# Reading a minibinder's interface with an Actinomadura Ig-like protein

The surface this binder covers is mostly loop, with exposed phenylalanines and prolines among arginines, glutamines and an aspartate. It belongs to an Ig-like domain-containing protein from Actinomadura, shown here as what may be a single domain. Every structure and binding outcome below is computed, not measured.

Target: MRSLTALFLLLCAACTSHDPPKAAQPKPGPCESGDVTLTARRGERPPPLCLTVGAVLRVVAEPSSRQPWSPLTSTDEQVLSCVSRPGSEGTITATCTARRPGRATVATVTAPFPGDPRGPAQFRWTRQIEVVAHGRA

Starting binder, 82 residues: QVYDDDDEFNEKILKVLEKIHKALKEFKGSKSKSARARLRRELRRRLRELREFLKEAKKRGNPDQAKALKYKIKKIIKEINQ

Structure prediction before any mutation:
């Protein structure tokens, strides 16, 4: 009976919220707290990444000599602050610091097709970043 | 299925664009009516290749690439018609 199971779960009230009765709950991945390095590749749409405050995210874009990657931008520099350096073969290396809890999206684009500097960007790489507070020390 | 990843696909596009650039340069520099007609036919063949790449970009779910290809195709058509 669902009612008896619900009462039993209430007696385990350390969780403070109801637990939906799902058999296959994907384990929420632990948020990354150290250094994380990602490769930005054309056409990838990676899932959101969770960082704790103080974590450092490094994004290295794949080579793109004929269509260099733009500097990595963050939609909220107060949550996730990024600095980019251009590299050889049109790469970038960006270093982002998780500064406070919140959400930010990082993005970069390849240059337009050669000969069309005002044309549309061809490839966009984005990733949503959620920043959470550290657990209590 | 012809293209395993976006790097390989993009390189094929860039190679066709190089061929188009060469043909456009020769087309614009030619005073011969017959040479211009031949080059216009070659450029229209290459435009069909770009349109196939556009279909592939849409199938792969690459909307920014599709938009860039549409933009390029329009510019080439304009250049051919001048």
């Amino acid at each position: 009976m669902r009612s008896l199971t619900a009462l039993f779960l209430l007696l385990c009230a350390a969780c403070t919220s109801h637990d939906p009765p799902k058999a296959a709950q994907p384990k929420p991945g632990p948020c990354e707290s150290g250094d994380v390095t990602l490769t930005a590749r054309r056409g990838e749409r990676p899932p959101p990444l969770c960082l704790t405050v103080g974590a450092v995210l490094r994004v290295v874009a794949e080579p793109s000599s004929r269509q260099p990657w733009s500097p990595l931008t963050s939609t909220d520099e107060q949550v996730l602050s990024c600095v980019s350096r251009p590299g050889s073969e049109g790469t970038i290396t960006a270093t982002c610091t998780a500064r406070r809890p919140g959400r930010a999206t990082v993005a970069t684009v390849t240059a337009p097709f050669p000969g069309d500097p005002r044309g549309p960007a061809q490839f966009r790489w984005t990733r949503q970043i959620e920043v959470v507070a550290h657990g209590r020390a | 299925q012809v293209y395993d990843d976006d790097d390989e696909f993009n390189e094929k596009i860039l190679k066709v664009l190089e061929k188009i650039h060469k043909a456009l340069k020769e087309f614009k520099g030619s005073k011969s009516k017959s040479a211009r007609a031949r080059l216009r036919r070659e450029l229209r063949r290459r435009l069909r290749e770009l349109r196939e790449f556009l279909k592939e970009a849409k199938k792969r779910g690459n909307p920014d690439q599709a938009k860039a290809l549409k933009y390029k195709i329009k510019k080439i058509i304009k250049e051919i018609n001048q």

The binder's helix 1 lies near target Arg42, Arg66 and Phe113, while helix 3 follows the target from Phe113 to Arg124. Each mutant is built on, and compared with, the working design, meaning the best so far. Mutations are always in the binder.

## Helix 1 and the target's arginines

Q: Asn10 hydrogen-bonds to target Gln67 and Gln122 and rests on Phe123, while His21 has no steady contact. Is predicted binding tighter or looser after Asn10 to Lys and His21 to Asn?

A: Tighter, and both mutations stay. Lys10 hydrogen-bonds to target Ser64, and Asn21 to the backbone of target Pro114. These bonds may outweigh placing lysine near the like charge of target Arg42.

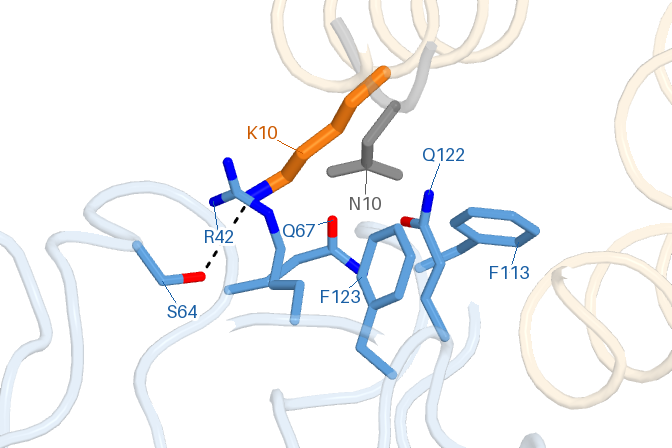
Asn10 to Lys near target Arg42, Ser64 and Gln67, with the old side chain gray, the new one orange and target residues blue. Each close-up shows one of several predicted models, with close polar atoms joined by dashes; a bond that most other predictions lack is treated as absent in the text.

Q: Asp7 forms a salt bridge with target Arg42, Asn62 grazes target Phe123, and Glu8 and Lys12 have no steady partners. How does modelled binding shift with Asp7 to Glu, Glu8 to Ser, Lys12 to Arg and Asn62 to Asp?

A: Sharply downward. Asp62 and Lys10 settle against target Phe123, but Glu7 loses the bridge. Keeping the charge may not suffice when the reach changes.

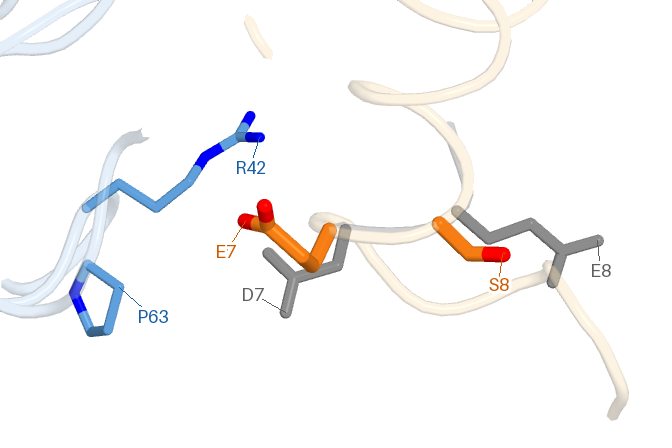
Asp7 to Glu and Glu8 to Ser, with target Arg42 and Pro63.

Q: Leu14 lies against target Arg66 and Pro114, and Asn62 still grazes Phe123. Do Leu14 to Tyr and Asn62 to Gln improve on the working design?

A: No, the prediction is a step backward. Tyr14 keeps leucine's contacts and hydrogen-bonds to target Gln67, while Gln62 changes little. However, Lys10 loses its bond to target Ser64 and Lys67 leaves target Pro120, which may offset the gain.

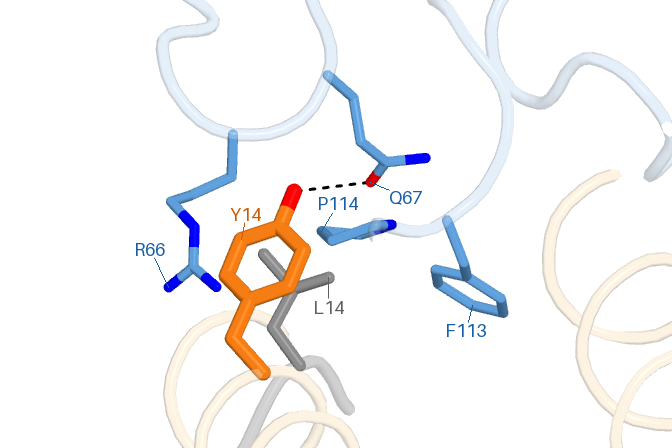
Leu14 to Tyr among target Arg66, Gln67 and Pro114.

Q: Lys10 bonds to target Ser64 and sits near Arg42. Tighter or looser if Lys10 to Leu joins the same Leu14 to Tyr and Asn62 to Gln?

A: Tighter in the model, and all three carry forward. Leu10 nestles against target Arg42 and Phe123, and Tyr14 again bonds to Gln67. Only position 10 differs from the previous mutant, so leucine makes the difference here, probably by replacing charge repulsion with nonpolar contact.

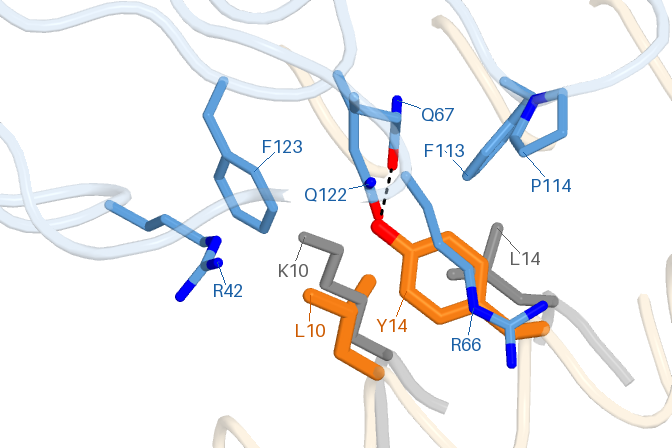
Lys10 to Leu and Leu14 to Tyr, with target Arg42, Arg66, Gln67 and Phe123.

## Packing and charge on both helices

Q: Leu10 touches target Arg42 and Phe123, while Glu18, Asp64 and Lys75 pair with target Arg66, Arg124 and Asp116 respectively. What is the expected shift with Leu10 to Met, Glu18 to Ser, Asp64 to Phe and Lys75 to Trp?

A: Far downward, with no reliable placement of the binder. Removing three salt bridges together is a plausible cause.

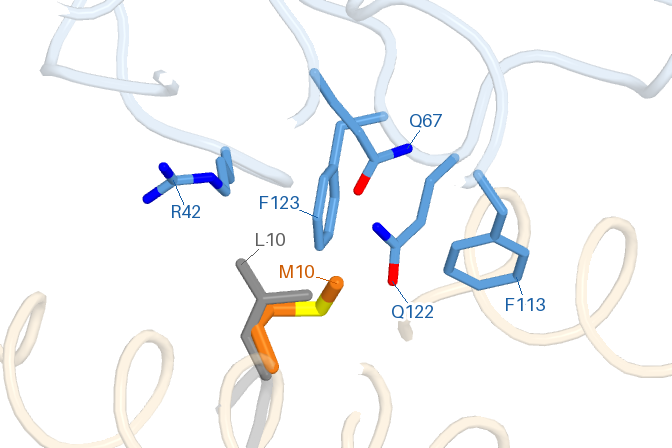
Leu10 to Met, overlaid on the earlier pose, near target Arg42 and Phe123.

Q: Leu10 covers target Arg42 and Phe123, and Tyr14 fits among target Arg66, Gln67 and Pro114. Is Leu10 to Asp with Tyr14 to Lys an improvement?

A: No, predicted binding falls steeply and the pose is uncertain. Both charged replacements offer less nonpolar surface, and lysine may repel target Arg66.

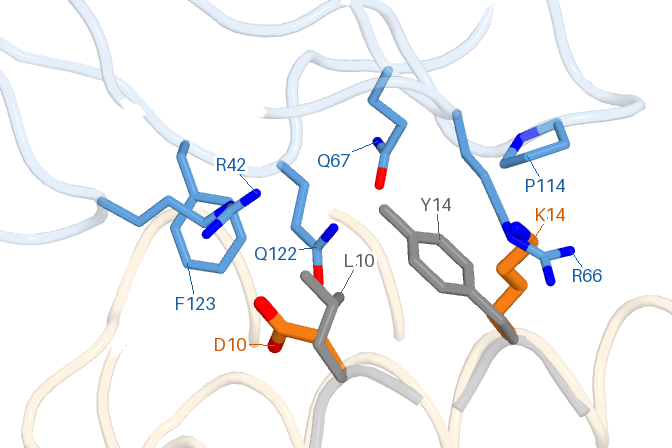
Leu10 to Asp and Tyr14 to Lys, overlaid on the earlier pose, near target Arg42 and Arg66.

Q: Ala68 sits against target Phe113 and Gln122, and Lys75 pairs with target Asp116. Tighter or looser after Ala68 to Lys and Lys75 to Arg?

A: Much looser by prediction, without a dependable pose. Arginine keeps the charge at 75, so suspicion falls on a long lysine crowding alanine's small space.

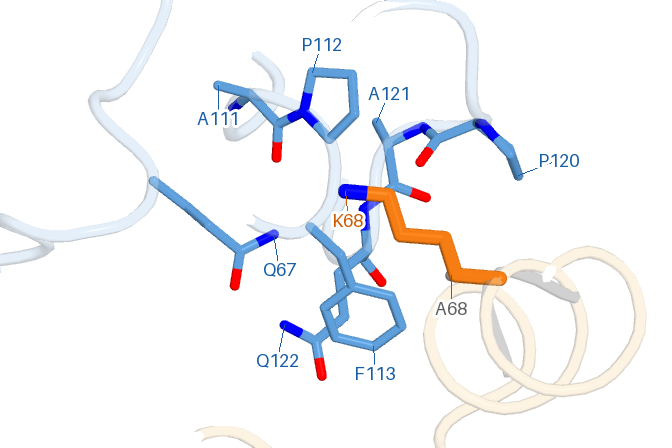
Ala68 to Lys, overlaid on the earlier pose, between target Phe113 and Gln122.

Q: Gln1 has no steady contact, Glu11 brushes target Arg66, and Leu10 and Tyr14 lean on target Arg42 and Arg66 respectively. Which way does modelled binding move with Gln1 to Asn, Leu10 to Lys, Glu11 to Ala and Tyr14 to Arg?

A: Steeply downward, and no trustworthy complex emerges. Two new positive charges facing target arginines are probably unwelcome.

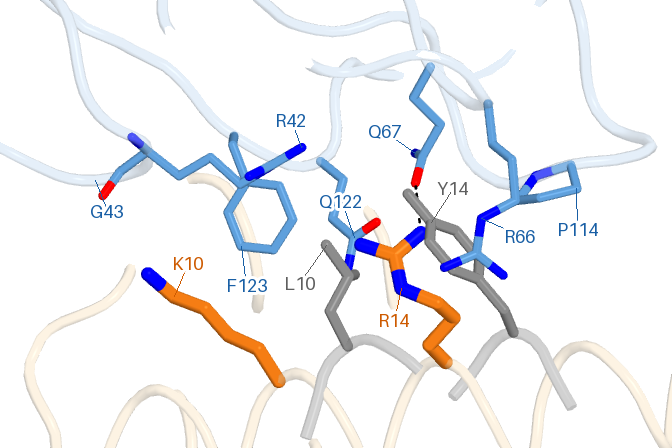
Leu10 to Lys and Tyr14 to Arg near target Arg42 and Arg66.

Q: Asp7 bridges to target Arg42, and Asn21 bonds to the backbone of target Pro114. Do Asp7 to Glu and Asn21 to Tyr beat the working design?

A: No, they are a large predicted setback. Tyr14 gains target Phe113, but Glu7 only skims Arg42 and Tyr21 finds no steady partner. Both longer side chains seem to miss polar contacts that the shorter ones make.

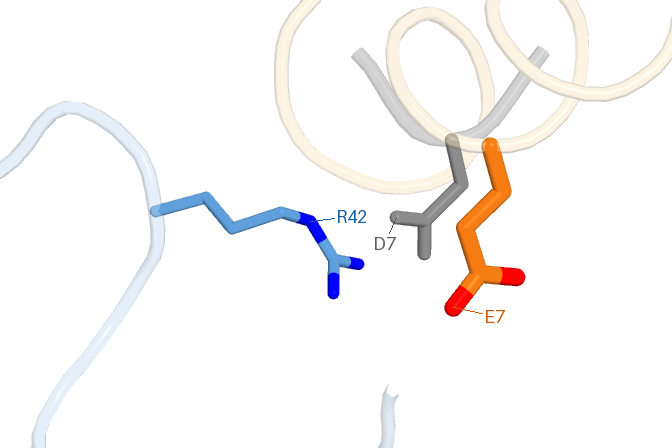
Asp7 to Glu beside target Arg42.

Q: Asp64 pairs with target Arg124, and Ala68 meets target Phe113 and Gln122. Tighter or looser after Asp64 to Trp and Ala68 to Met?

A: Far looser in the model, which cannot place the binder with confidence. The lost charge pair, the added bulk or both could be responsible.

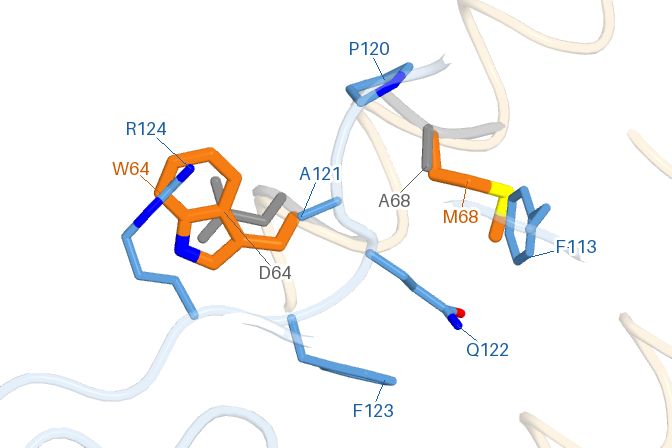
Asp64 to Trp and Ala68 to Met, overlaid on the earlier pose, near target Phe113, Gln122 and Arg124.

Q: Glu11 brushes target Arg66, and Glu18 forms a salt bridge with it. How does predicted binding respond to Glu11 to Ala and Glu18 to Val?

A: It drops heavily. Val18 merely grazes target Gly115, and Leu10 loses its packing. Target Arg66 appears to need an acidic partner.

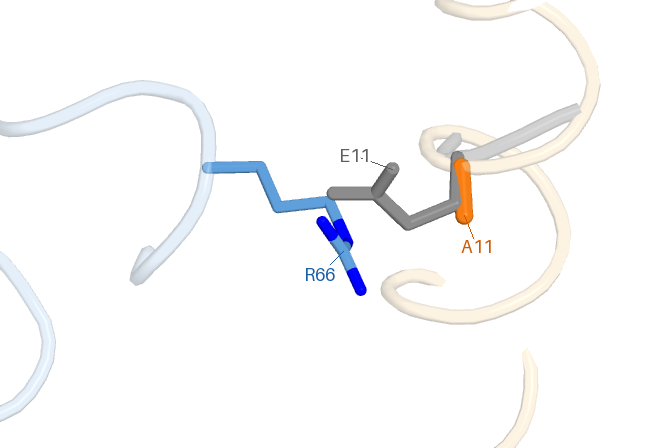
Glu11 to Ala near target Arg66, with the old binder overlaid on the new pose.

## Helix 3 and the loop around target Asp116

Q: Lys67 rests on target Pro120, Lys72 pairs with target Asp116, and Gln1 has no steady partner. Are Gln1 to Ile, Lys67 to Gln and Lys72 to Ser an improvement?

A: No, a large step backward is predicted. Gln67 and Ser72 of the binder make only glancing contact. Serine lacks lysine's reach and charge, so the lost bridge is a likely cost.

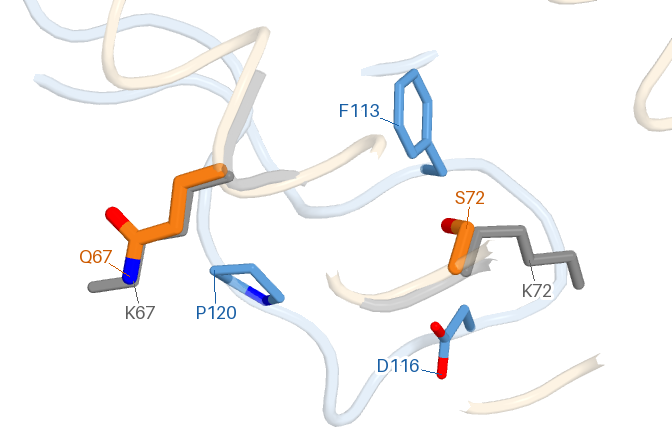
Lys72 to Ser and Lys67 to Gln, with target Phe113, Asp116 and Pro120.

Q: Tyr71 lies across target Asp116, Gly119 and Pro120, with Lys67 also on Pro120 and Gln1 free. Tighter or looser after Gln1 to His, Lys67 to Arg and Tyr71 to Arg?

A: Much looser, as modelled. Arg71 keeps only target Pro120, and Arg67 approaches the like charge of target Arg124. A flat ring probably covers this loop better than a flexible chain.

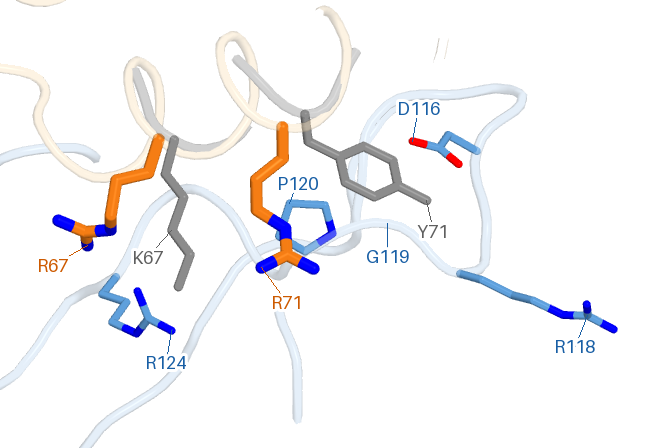
Tyr71 to Arg and Lys67 to Arg, with target Asp116, Pro120 and Arg124.

Q: Lys67 rests on target Pro120, while Lys12, Ala35 and Ile76 have no steady target contact. What shift is expected from Lys12 to Ala, Ala35 to Lys, Lys67 to Ala and Ile76 to Thr?

A: Upward, and all four enter the working design. Ala67 only brushes target Pro120 and the others remain out of contact, so the contacts do not explain the gain.

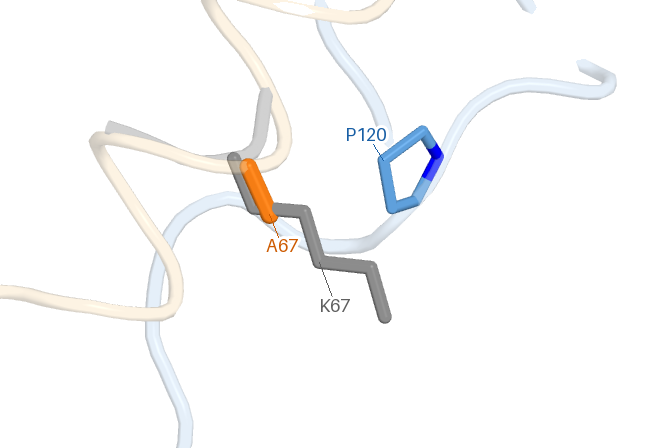
Lys67 to Ala beside target Pro120.

Q: Glu18 pairs with target Arg66, and Leu69 presses on target Phe113. Do Glu18 to Asp and Leu69 to Phe improve the design?

A: Yes, the prediction improves, and both are kept. Asp18 preserves the bridge, and Phe69 and Lys72 both contact target Phe113, although Ile13 leaves it and Glu11 has no bridge to Arg66. Aromatic packing may help, but neither mutation is tested alone.

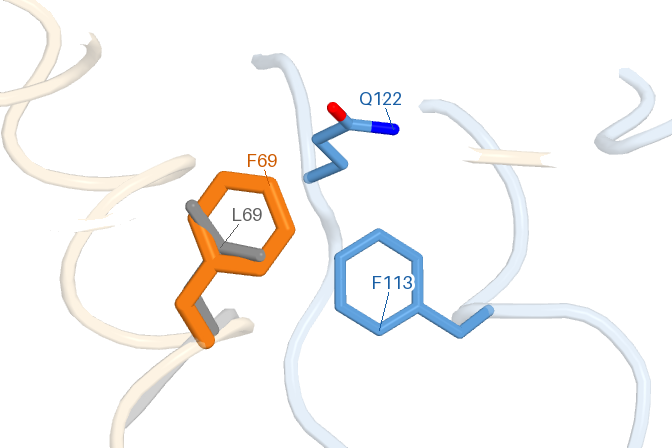
Leu69 to Phe, with target Phe113 and Gln122.

## Around target Arg66 and Gln122

Q: Tyr14 bonds to target Gln67, Gln65 bonds to target Gln122 through both backbone and side chain, and Ala66 has no steady contact. Tighter or looser after Tyr14 to Glu, Gln65 to Met and Ala66 to Ile?

A: Far looser by prediction. Glu14 gains a salt bridge with target Arg66 but gives up tyrosine's packing and hydrogen bond. Met65 keeps only the backbone bond to Gln122 and contact with Phe123, and Ile66 finds no partner. One bridge apparently cannot repay these losses.

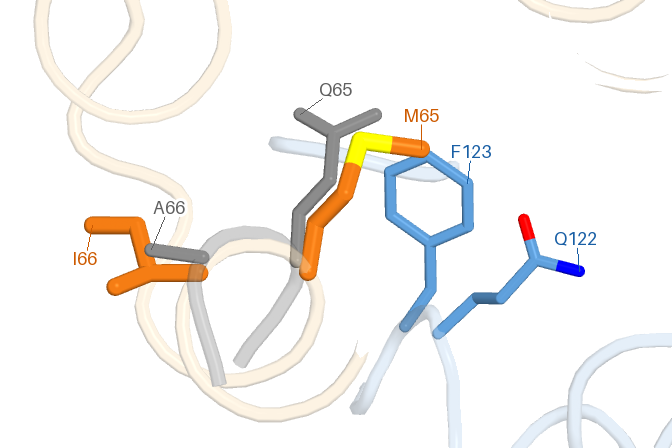
Gln65 to Met and Ala66 to Ile near target Gln122 and Phe123.

Q: Gln62 skims target Gly43 and Phe123, and Ala68 sits on target Phe113 and Gln122. How does computed binding shift with Gln62 to Arg and Ala68 to Val?

A: Strongly downward. Arg62 has no steady contact, and Val68 trades target Phe113 for Pro120. Phe69 also leaves Phe113 and Gln65 loses its backbone bond, suggesting that valine displaces the helix.

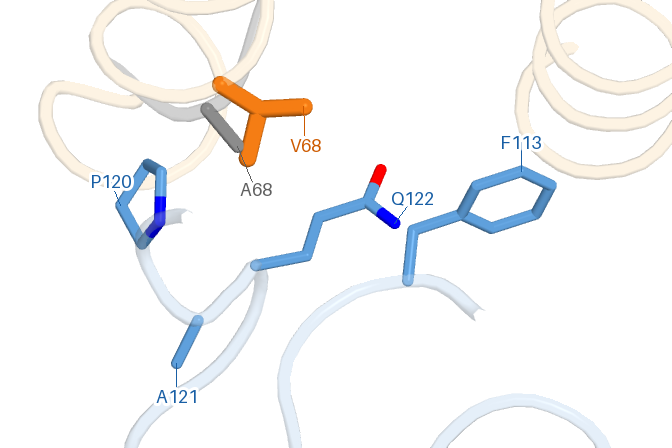
Ala68 to Val among target Phe113, Pro120 and Gln122.

Q: Leu10 leans on target Arg42, and Ala68 on target Phe113 and Gln122. Is Leu10 to Tyr with Ala68 to Ile an improvement?

A: No, it is predicted to be much worse. Tyr10 adds target Phe123, but Ile68 trades Phe113 for Pro120, and Gln65 loses its side-chain bond to Gln122. Crowding at 68 again seems likely.

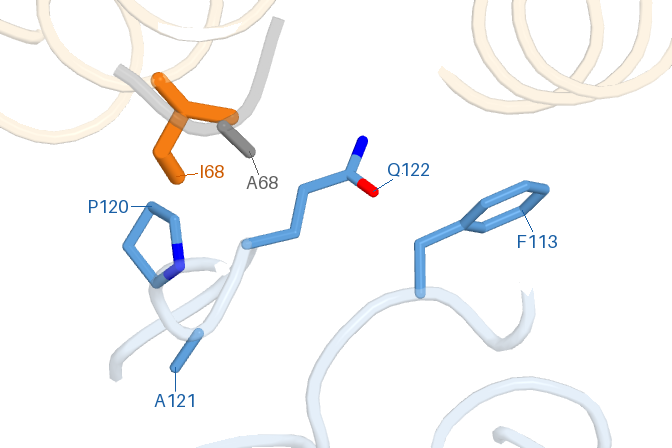
Ala68 to Ile among target Phe113, Pro120 and Gln122.

Q: Tyr14 fits among target Arg66, Gln67 and Pro114, while Lys72 touches target Phe113 and pairs with Asp116. Tighter or looser after Tyr14 to Lys and Lys72 to Val?

A: Much looser in the model, with no credible pose. Losing the ring on one helix and a salt bridge on the other probably weakens both footholds.

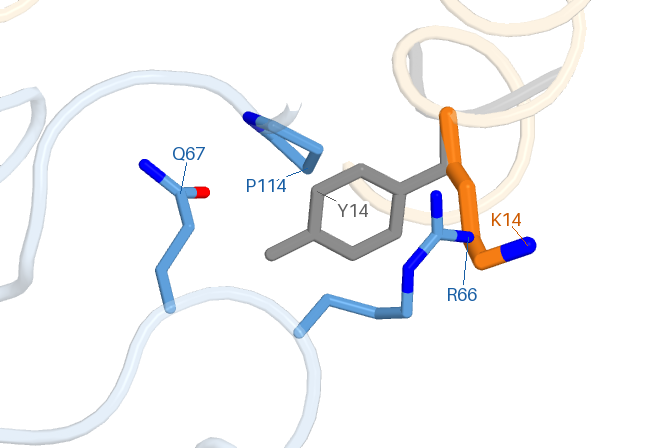
Tyr14 to Lys, overlaid on the earlier pose, near target Arg66, Gln67 and Pro114.

## What this target wants

The best design is the one completed by Glu18 to Asp and Leu69 to Phe. Its predicted binding is far better than the starting binder's, and its interface is modelled with confidence.

Best design: QVYDDDDEFLEAIYKVLDKINKALKEFKGSKSKSKRARLRRELRRRLRELREFLKEAKKRGQPDQAAAFKYKIKKTIKEINQ

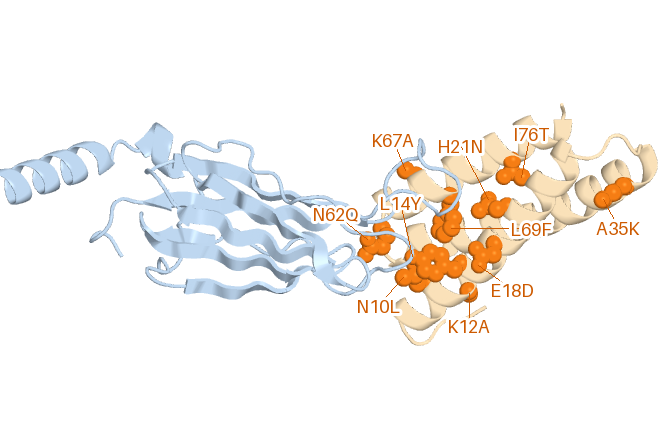
The whole final complex, with the target pale blue, the binder pale orange and side chains that differ from the start as orange spheres.

On helix 1, the predictions favor leucine at 10 against target Arg42 and, alongside it, tyrosine at 14 against target Arg66, Gln67 and Pro114. They also favor an acid at 18 for target Arg66 and asparagine at 21 for the Pro114 backbone.

Around target Phe113, the favored binder offers Leu17, Phe69 and a small Ala68. Its Gln65 hydrogen-bonds to target Gln122, its Tyr71 covers the loop at Pro120, and its Lys72 and Lys75 pair with target Asp116.

The predictions discourage charged residues at 10 and 14, anything larger than alanine at 68, lengthening Asp7, and removing the acids at 18 and 64 or the base at 72. Most of these preferences are inferred from mutations made together, with leucine over lysine at 10 the only isolated comparison.